The target is a bacterial DUF4325 domain-containing protein.

Target sequence: MIEIKFFPKVGVFAENKDIARDIRINELIPPLERGESLTLNFENVTNATQSFIHALISDLIRKFGIEVLDRVFFKSCSENVQKIIKIVVDYMQE

Starting minibinder sequence: SFKRLLREFEEALEELEALVDSVTEEELVHDPSVKKRVREILYAMIDIEDAIAEAMNPEVPEEDEEELARLKRAMDRVFDRMFDAARRAAQQ

Here is the predicted structure of the unmutated complex.
């Protein structure tokens, strides 16, 4: 189980799409291609933009199918971050 | 090639904004054909942004970097409009 801590990378407010893209390409896609599971740890990240979350996870759904979400676990998400993840997933799965 | 990618990004963003402007909040959140079109545009924008990142280099003119920054801010505003609509619908 690979764990990725977001707070050291983004601080309290996850808004930078370039950081999200870098994490997706360099830290999320390779282990998912190997069939591994991921924990995305949002401890201490209080807010995120929809564009950050979209840049981070939407392509995973396209590339691996919706079932990739059975291998990607979200940990310690604030209410704001949880709601945004749900909205992004709802748009990208149908 | 960098300027062409900026035009492609701007065109995709304009299409997304026009779509969001042309439908009701209920349609944006619940209509399957609207959601499908939104999804298609959003995936295209990922591909264009990834291509822009790959094409970025120190010789890109400052004015093109400023235009990219403007487009990213405009994208955030359109996403915020969509998110607010979805949040309002979930509360009703």

All structures here are computer models, and all binding outcomes are predictions drawn from them rather than measurements.

## Trial 1: Glu49Trp

Q: What does Glu49Trp, in the binder's third helix, do to the starting design?

A: The variant is expected to be a much weaker binder. Glu49 only grazes the target's Lys17 and Arg21. With tryptophan, the binder takes a different pose, and the ring just brushes the target's Thr49. The bulky side chain may not suit the original arrangement.

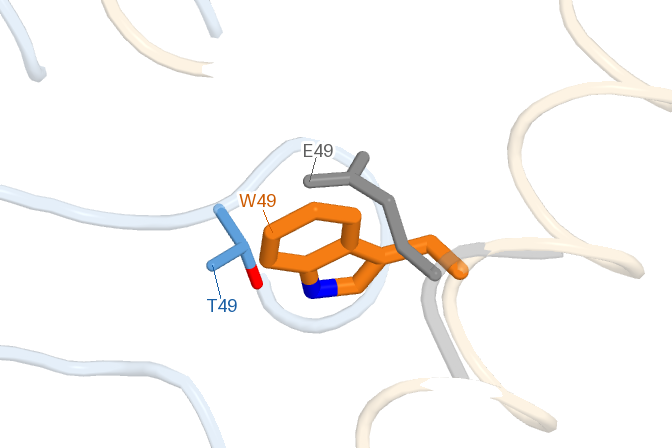
Glu49Trp with the old binder overlaid on the new pose, showing the old side chain in gray, the new in orange and target Thr49 in blue. These views use one predicted model apiece and draw its polar contacts as dashes; the text goes by what most predictions agree on, which may be fewer bonds.

## Trial 2: Met75Glu

Q: How does Met75Glu, in the binder's fourth helix, compare with the start?

A: This is expected to be a stronger binder, and it becomes the best design so far. Methionine hardly reaches the target's Lys17, whereas glutamate forms a salt bridge with it. Pairing opposite charges probably explains the gain.

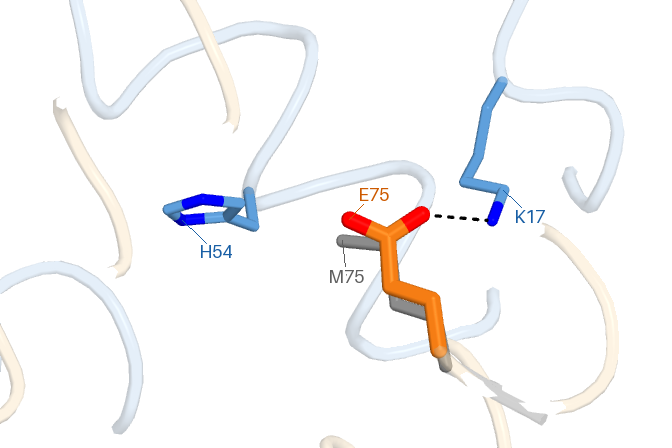
Met75Glu with target Lys17 and His54.

## Trial 3: Tyr43Glu

Q: With Glu75 in place, what follows from Tyr43Glu in the third helix?

A: A much weaker binder is expected. Tyr43 rests against the target's Ser58, Arg62 and Met92 and hydrogen-bonds to the backbones of Ser58 and Met92. Glutamate still touches Arg62 and Met92 but loses the rest, and the binder's Leu42 also parts from Met92. A charge seems a poor substitute for a ring on this partly nonpolar surface.

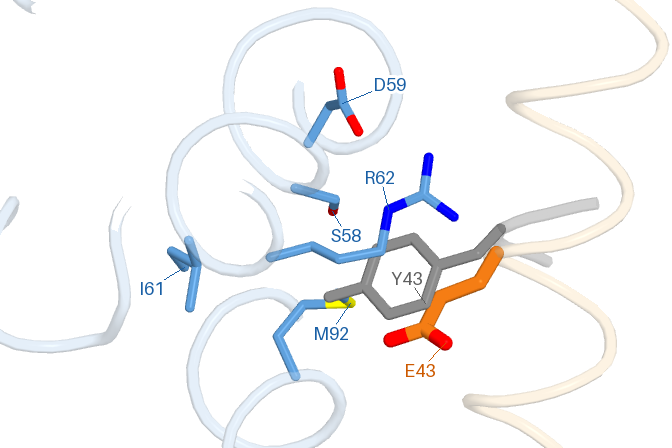
Tyr43Glu with target Ser58, Asp59, Ile61, Arg62 and Met92.

## Trial 4: Asp80Ser

Q: What is the effect of Asp80Ser in the fourth helix?

A: Predicted binding is about the same, and the mutation is not kept. Asp80 only skims the target's Gln50, and serine finds no lasting partner, so there appears to be little to lose.

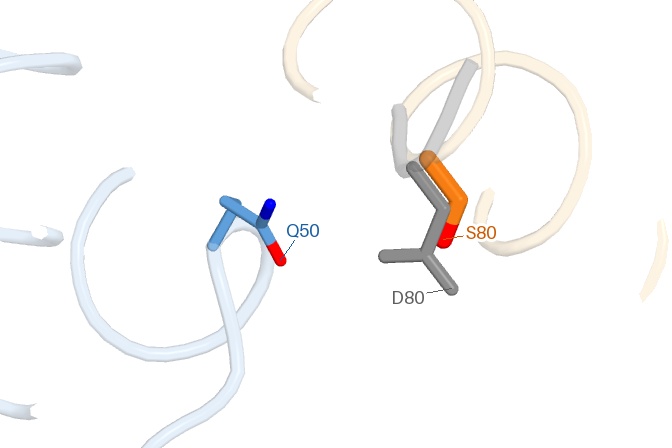
Asp80Ser with target Gln50.

## Trial 5: Ile46Asn + Gln91Trp

Q: How does the binder fare with Ile46Asn + Gln91Trp, in its third and fourth helices?

A: It is expected to be a much weaker binder. Ile46 lies against the target's His54 and Asp59, and asparagine trades that packing for a hydrogen bond to the target's Arg24. Trp91 settles against the target's Lys83, which glutamine scarcely reached. Losing the nonpolar packing is a plausible cause, but neither mutation is tested alone.

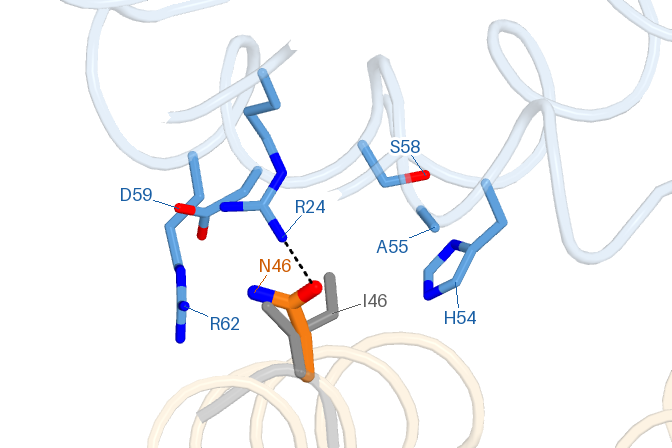
Ile46Asn with target Arg24, His54, Ala55, Ser58, Asp59 and Arg62.

## Trial 6: Tyr43Phe + Asp76Asn

Q: What happens when Tyr43Phe + Asp76Asn removes a hydroxyl from the third helix and a charge from the fourth?

A: The variant is expected to bind about as well, and neither mutation is carried forward. Phenylalanine loses tyrosine's hydrogen bonds but still covers the target's Ser58, Arg62 and Met92, suggesting that the ring matters more than the hydroxyl. Asn76 gives up a salt bridge to the target's Lys17 and a hydrogen bond to its Ser51.

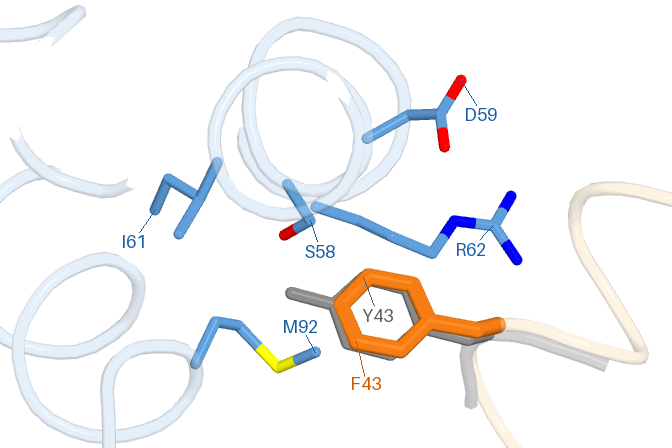
Tyr43Phe with target Ser58, Asp59, Ile61, Arg62 and Met92.

## Trial 7: Lys35Phe + Asp47Ser

Q: What comes of Lys35Phe + Asp47Ser, both in the third helix?

A: The pair is expected to make a weaker binder. Phe35 keeps lysine's contact with the target's Tyr91 and also reaches its Glu94. Ser47 replaces a salt bridge to the target's Arg62 with a hydrogen bond. The lost charge pair may be the cost, though either mutation could be responsible.

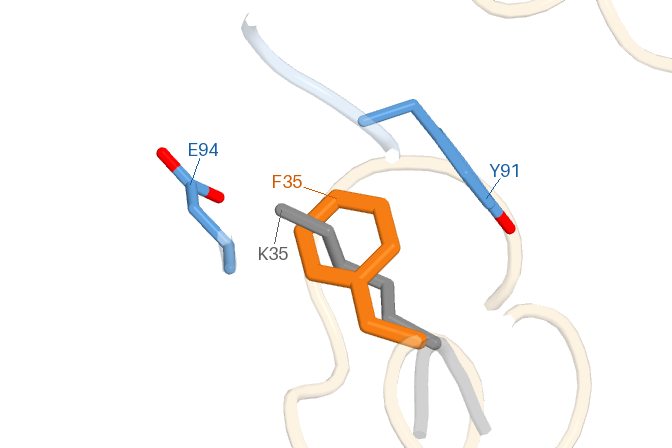
Lys35Phe with target Tyr91 and Glu94.

## Trial 8: Lys72Arg

Q: What does Lys72Arg change in the fourth helix?

A: Expected binding holds level, so lysine stays. Both side chains form a salt bridge with the target's Asp18 and sit near its positive Arg21. Arginine loses the packing and backbone hydrogen bond with the target's Lys17 and lies close to that like charge. The preserved salt bridge may be what counts.

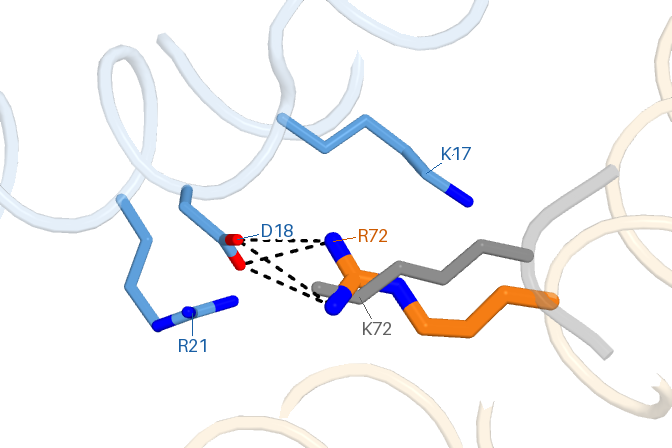
Lys72Arg with target Lys17, Asp18 and Arg21.

## Trial 9: Glu49Arg + Phe79Ile

Q: What results from Glu49Arg + Phe79Ile, in the third and fourth helices?

A: The result is expected to be a stronger binder, and both mutations join Glu75 in the best design so far. Glu49 had only a glancing contact with the target's Arg21, while arginine forms a salt bridge with its Asp18, despite the positive Lys17 nearby. Ile79 sits against the target's Ser51 and His54, as phenylalanine did.

The binder's Asp80 also gains hydrogen bonds to Ser51, and its Phe83 now reaches His54. The new charge pair, a better fit around the smaller isoleucine, or both could explain the gain.

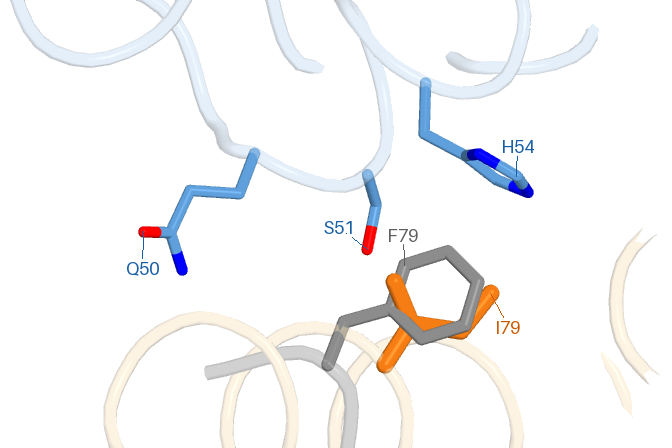
Phe79Ile with target Gln50, Ser51 and His54.

## Trial 10: Tyr43Ala

Q: How does this new design respond to Tyr43Ala?

A: It is expected to become a weaker binder. Alanine touches the target's Arg62 but loses tyrosine's contacts with Ser58 and Met92, and the binder's Leu42 loses Met92 too. A methyl group is probably too small to cover this patch.

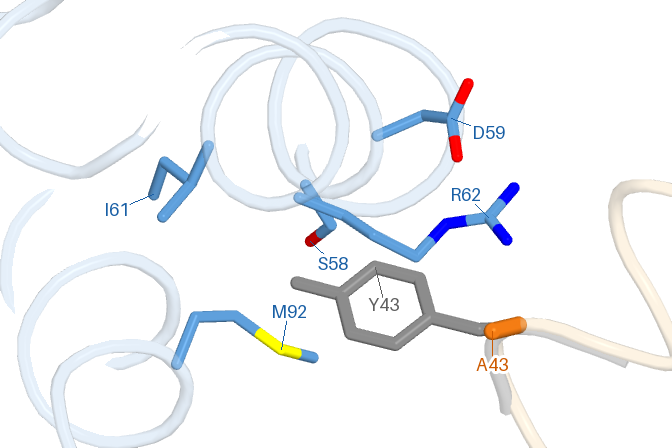
Tyr43Ala with target Ser58, Asp59, Ile61, Arg62 and Met92.

## Trial 11: Asp80Ser

Q: What does Asp80Ser do with Arg49 and Ile79 in the binder?

A: No real change in binding is expected, and aspartate stays. This time the mutation removes hydrogen bonds to the side chain and backbone of the target's Ser51, leaving a faint contact with its Gln50. Those bonds may add little because water can satisfy the same groups.

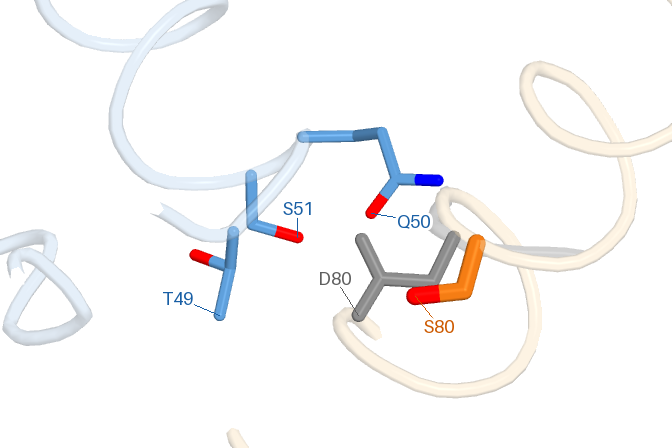
Asp80Ser with target Thr49, Gln50 and Ser51.

## Trial 12: Asp80Asn

Q: And what about Asp80Asn at the same position?

A: This is expected to be a comparable binder, and it is not adopted. Asparagine keeps the hydrogen bonds to the target's Ser51 and also bonds to the backbone of its Gln50. Together with the serine trials, this suggests that position 80 does not need a charge.

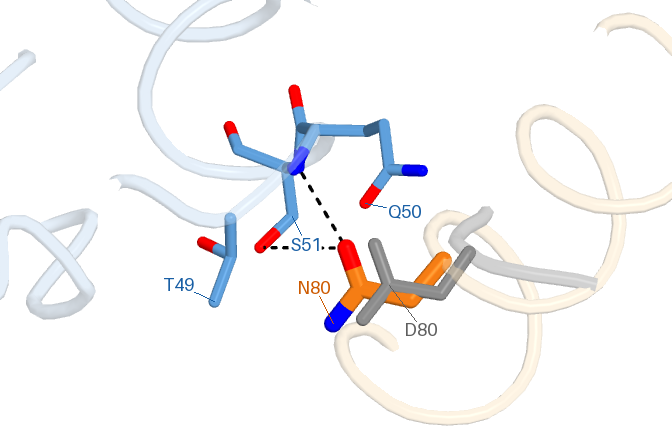
Asp80Asn with target Thr49, Gln50 and Ser51.

## Trial 13: Tyr43Lys

Q: How does Tyr43Lys compare with the best design so far?

A: The lysine variant is expected to be a much weaker binder. It loses tyrosine's contacts with the target's Ser58 and Met92 and touches only Arg62, itself positive. Since glutamate also fares badly, the likely problem is exchanging a ring for a charge of either sign.

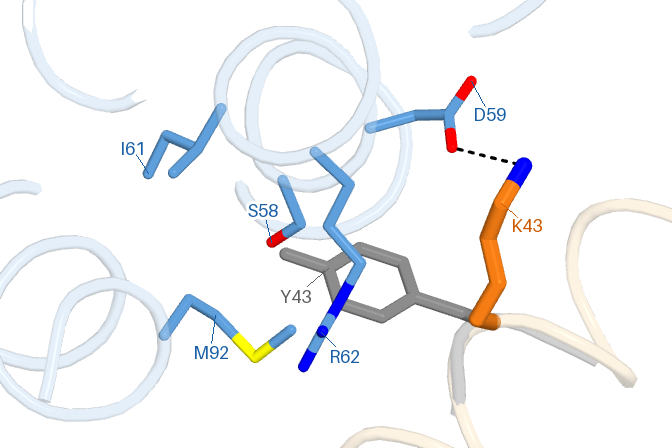
Tyr43Lys with target Ser58, Asp59, Ile61, Arg62 and Met92.

## Trial 14: Phe83Lys

Q: What does Phe83Lys do in the binder's fourth helix?

A: It is expected to give a much weaker binder. Phe83 nestles among the target's Gln50, His54, Ile87, Val88 and Tyr91, a largely hydrophobic site where burying a charge would probably be costly. The variant cannot be placed reliably on the target, so lysine's contacts are unknown.

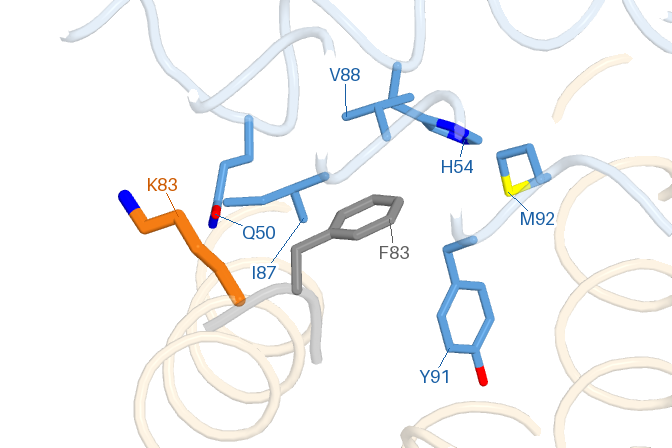
Phe83Lys, overlaid on the earlier design's pose, with target Gln50, His54, Ile87, Val88, Tyr91 and Met92.

## Trial 15: Arg39Lys

Q: What is the outcome of Arg39Lys in the third helix?

A: Predicted binding is essentially unchanged, so arginine remains. Lysine loses the hydrogen bond to the backbone of the target's Tyr91 and the contact with its Glu94, but still lies along Tyr91 and Met92. The long carbon chain common to both residues may be enough.

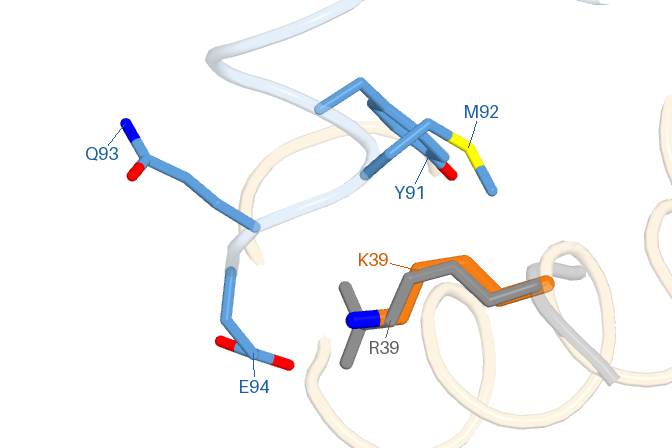
Arg39Lys with target Tyr91, Met92, Gln93 and Glu94.

## Trial 16: Met82Ile

Q: How does Met82Ile, in the fourth helix, turn out?

A: A stronger binder is expected, making this the best design so far. Both side chains lean on the target's Tyr91. Elsewhere, the binder's Tyr43 regains its hydrogen bond to the target's Met92, and its Arg49 and Lys72 gain contacts with Lys17, while its Asp80 loses Ser51 and its Ala86 loses Tyr91. The less flexible isoleucine may fit better, but these mixed changes do not clearly explain the gain.

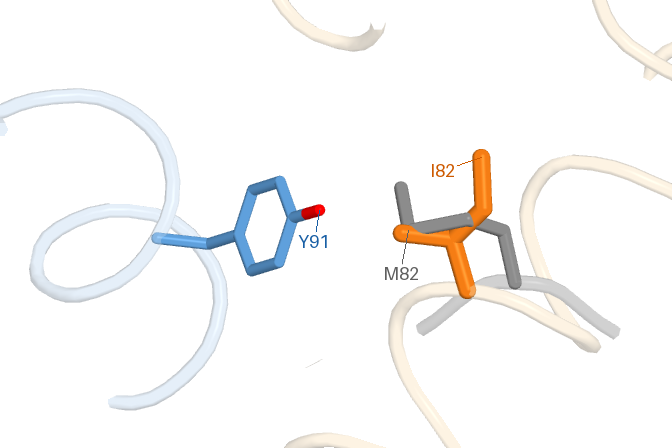
Met82Ile with target Tyr91.

## Trial 17: Tyr43Phe + Arg87Glu

Q: With Ile82 in the binder, what does Tyr43Phe + Arg87Glu do?

A: The variant is expected to be a similar binder, and the pair is not kept. Phenylalanine again preserves the packing against the target's Ser58, Arg62 and Met92 without the hydrogen bonds. In the fourth helix, Glu87 stays against the target's Ile87 and swaps a hydrogen bond to its Gln50 for packing and a salt bridge with its Lys83. The mutations may each be neutral or may offset one another.

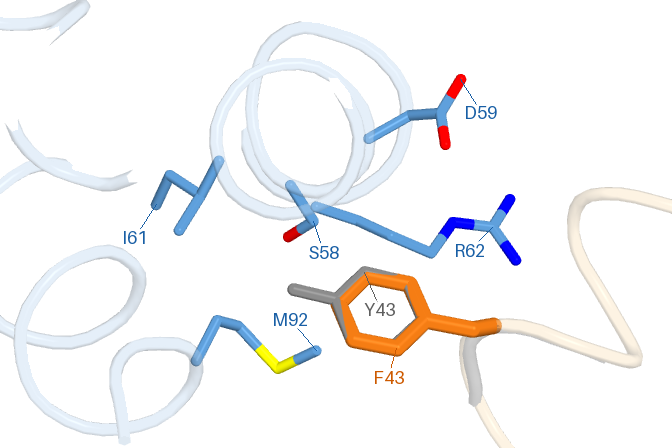
Tyr43Phe with target Ser58, Asp59, Ile61, Arg62 and Met92.

## What this target wants

The best design overall carries Glu49Arg + Met75Glu + Phe79Ile + Met82Ile. It is expected to be a much stronger binder than the start, and its interface is modeled with confidence.

Final sequence: SFKRLLREFEEALEELEALVDSVTEEELVHDPSVKKRVREILYAMIDIRDAIAEAMNPEVPEEDEEELARLKRAEDRVIDRIFDAARRAAQQ

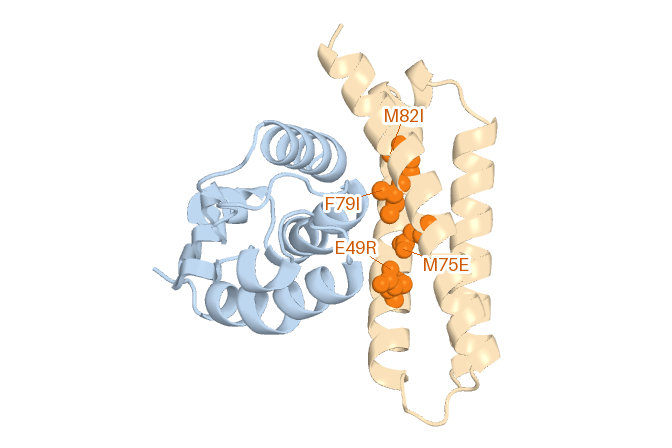
The final complex, with the target in pale blue, the binder in pale orange and side chains that differ from the start as orange spheres.

The predictions favor a hydrophobic center carried by the binder's third and fourth helices. It needs an aromatic ring at position 43, against the target's Ser58, Arg62 and Met92, and is well served by phenylalanine at 83, beside the target's Ile87, Val88 and Tyr91. Isoleucine is favored at binder position 82, and it appears to suit 46 and 79, though that evidence comes from paired mutations.

Around this center, the predictions favor complementary charges. The clearest case is binder Glu75 with target Lys17, while paired mutations lend support to binder Arg49 with target Asp18 and binder Asp47 with target Arg62. Binder positions 39 and 72 accept lysine or arginine, and 80 tolerates small polar side chains. The changes to avoid are a charged or tiny residue at 43, lysine at 83, tryptophan at 49 and possibly a polar residue at 46.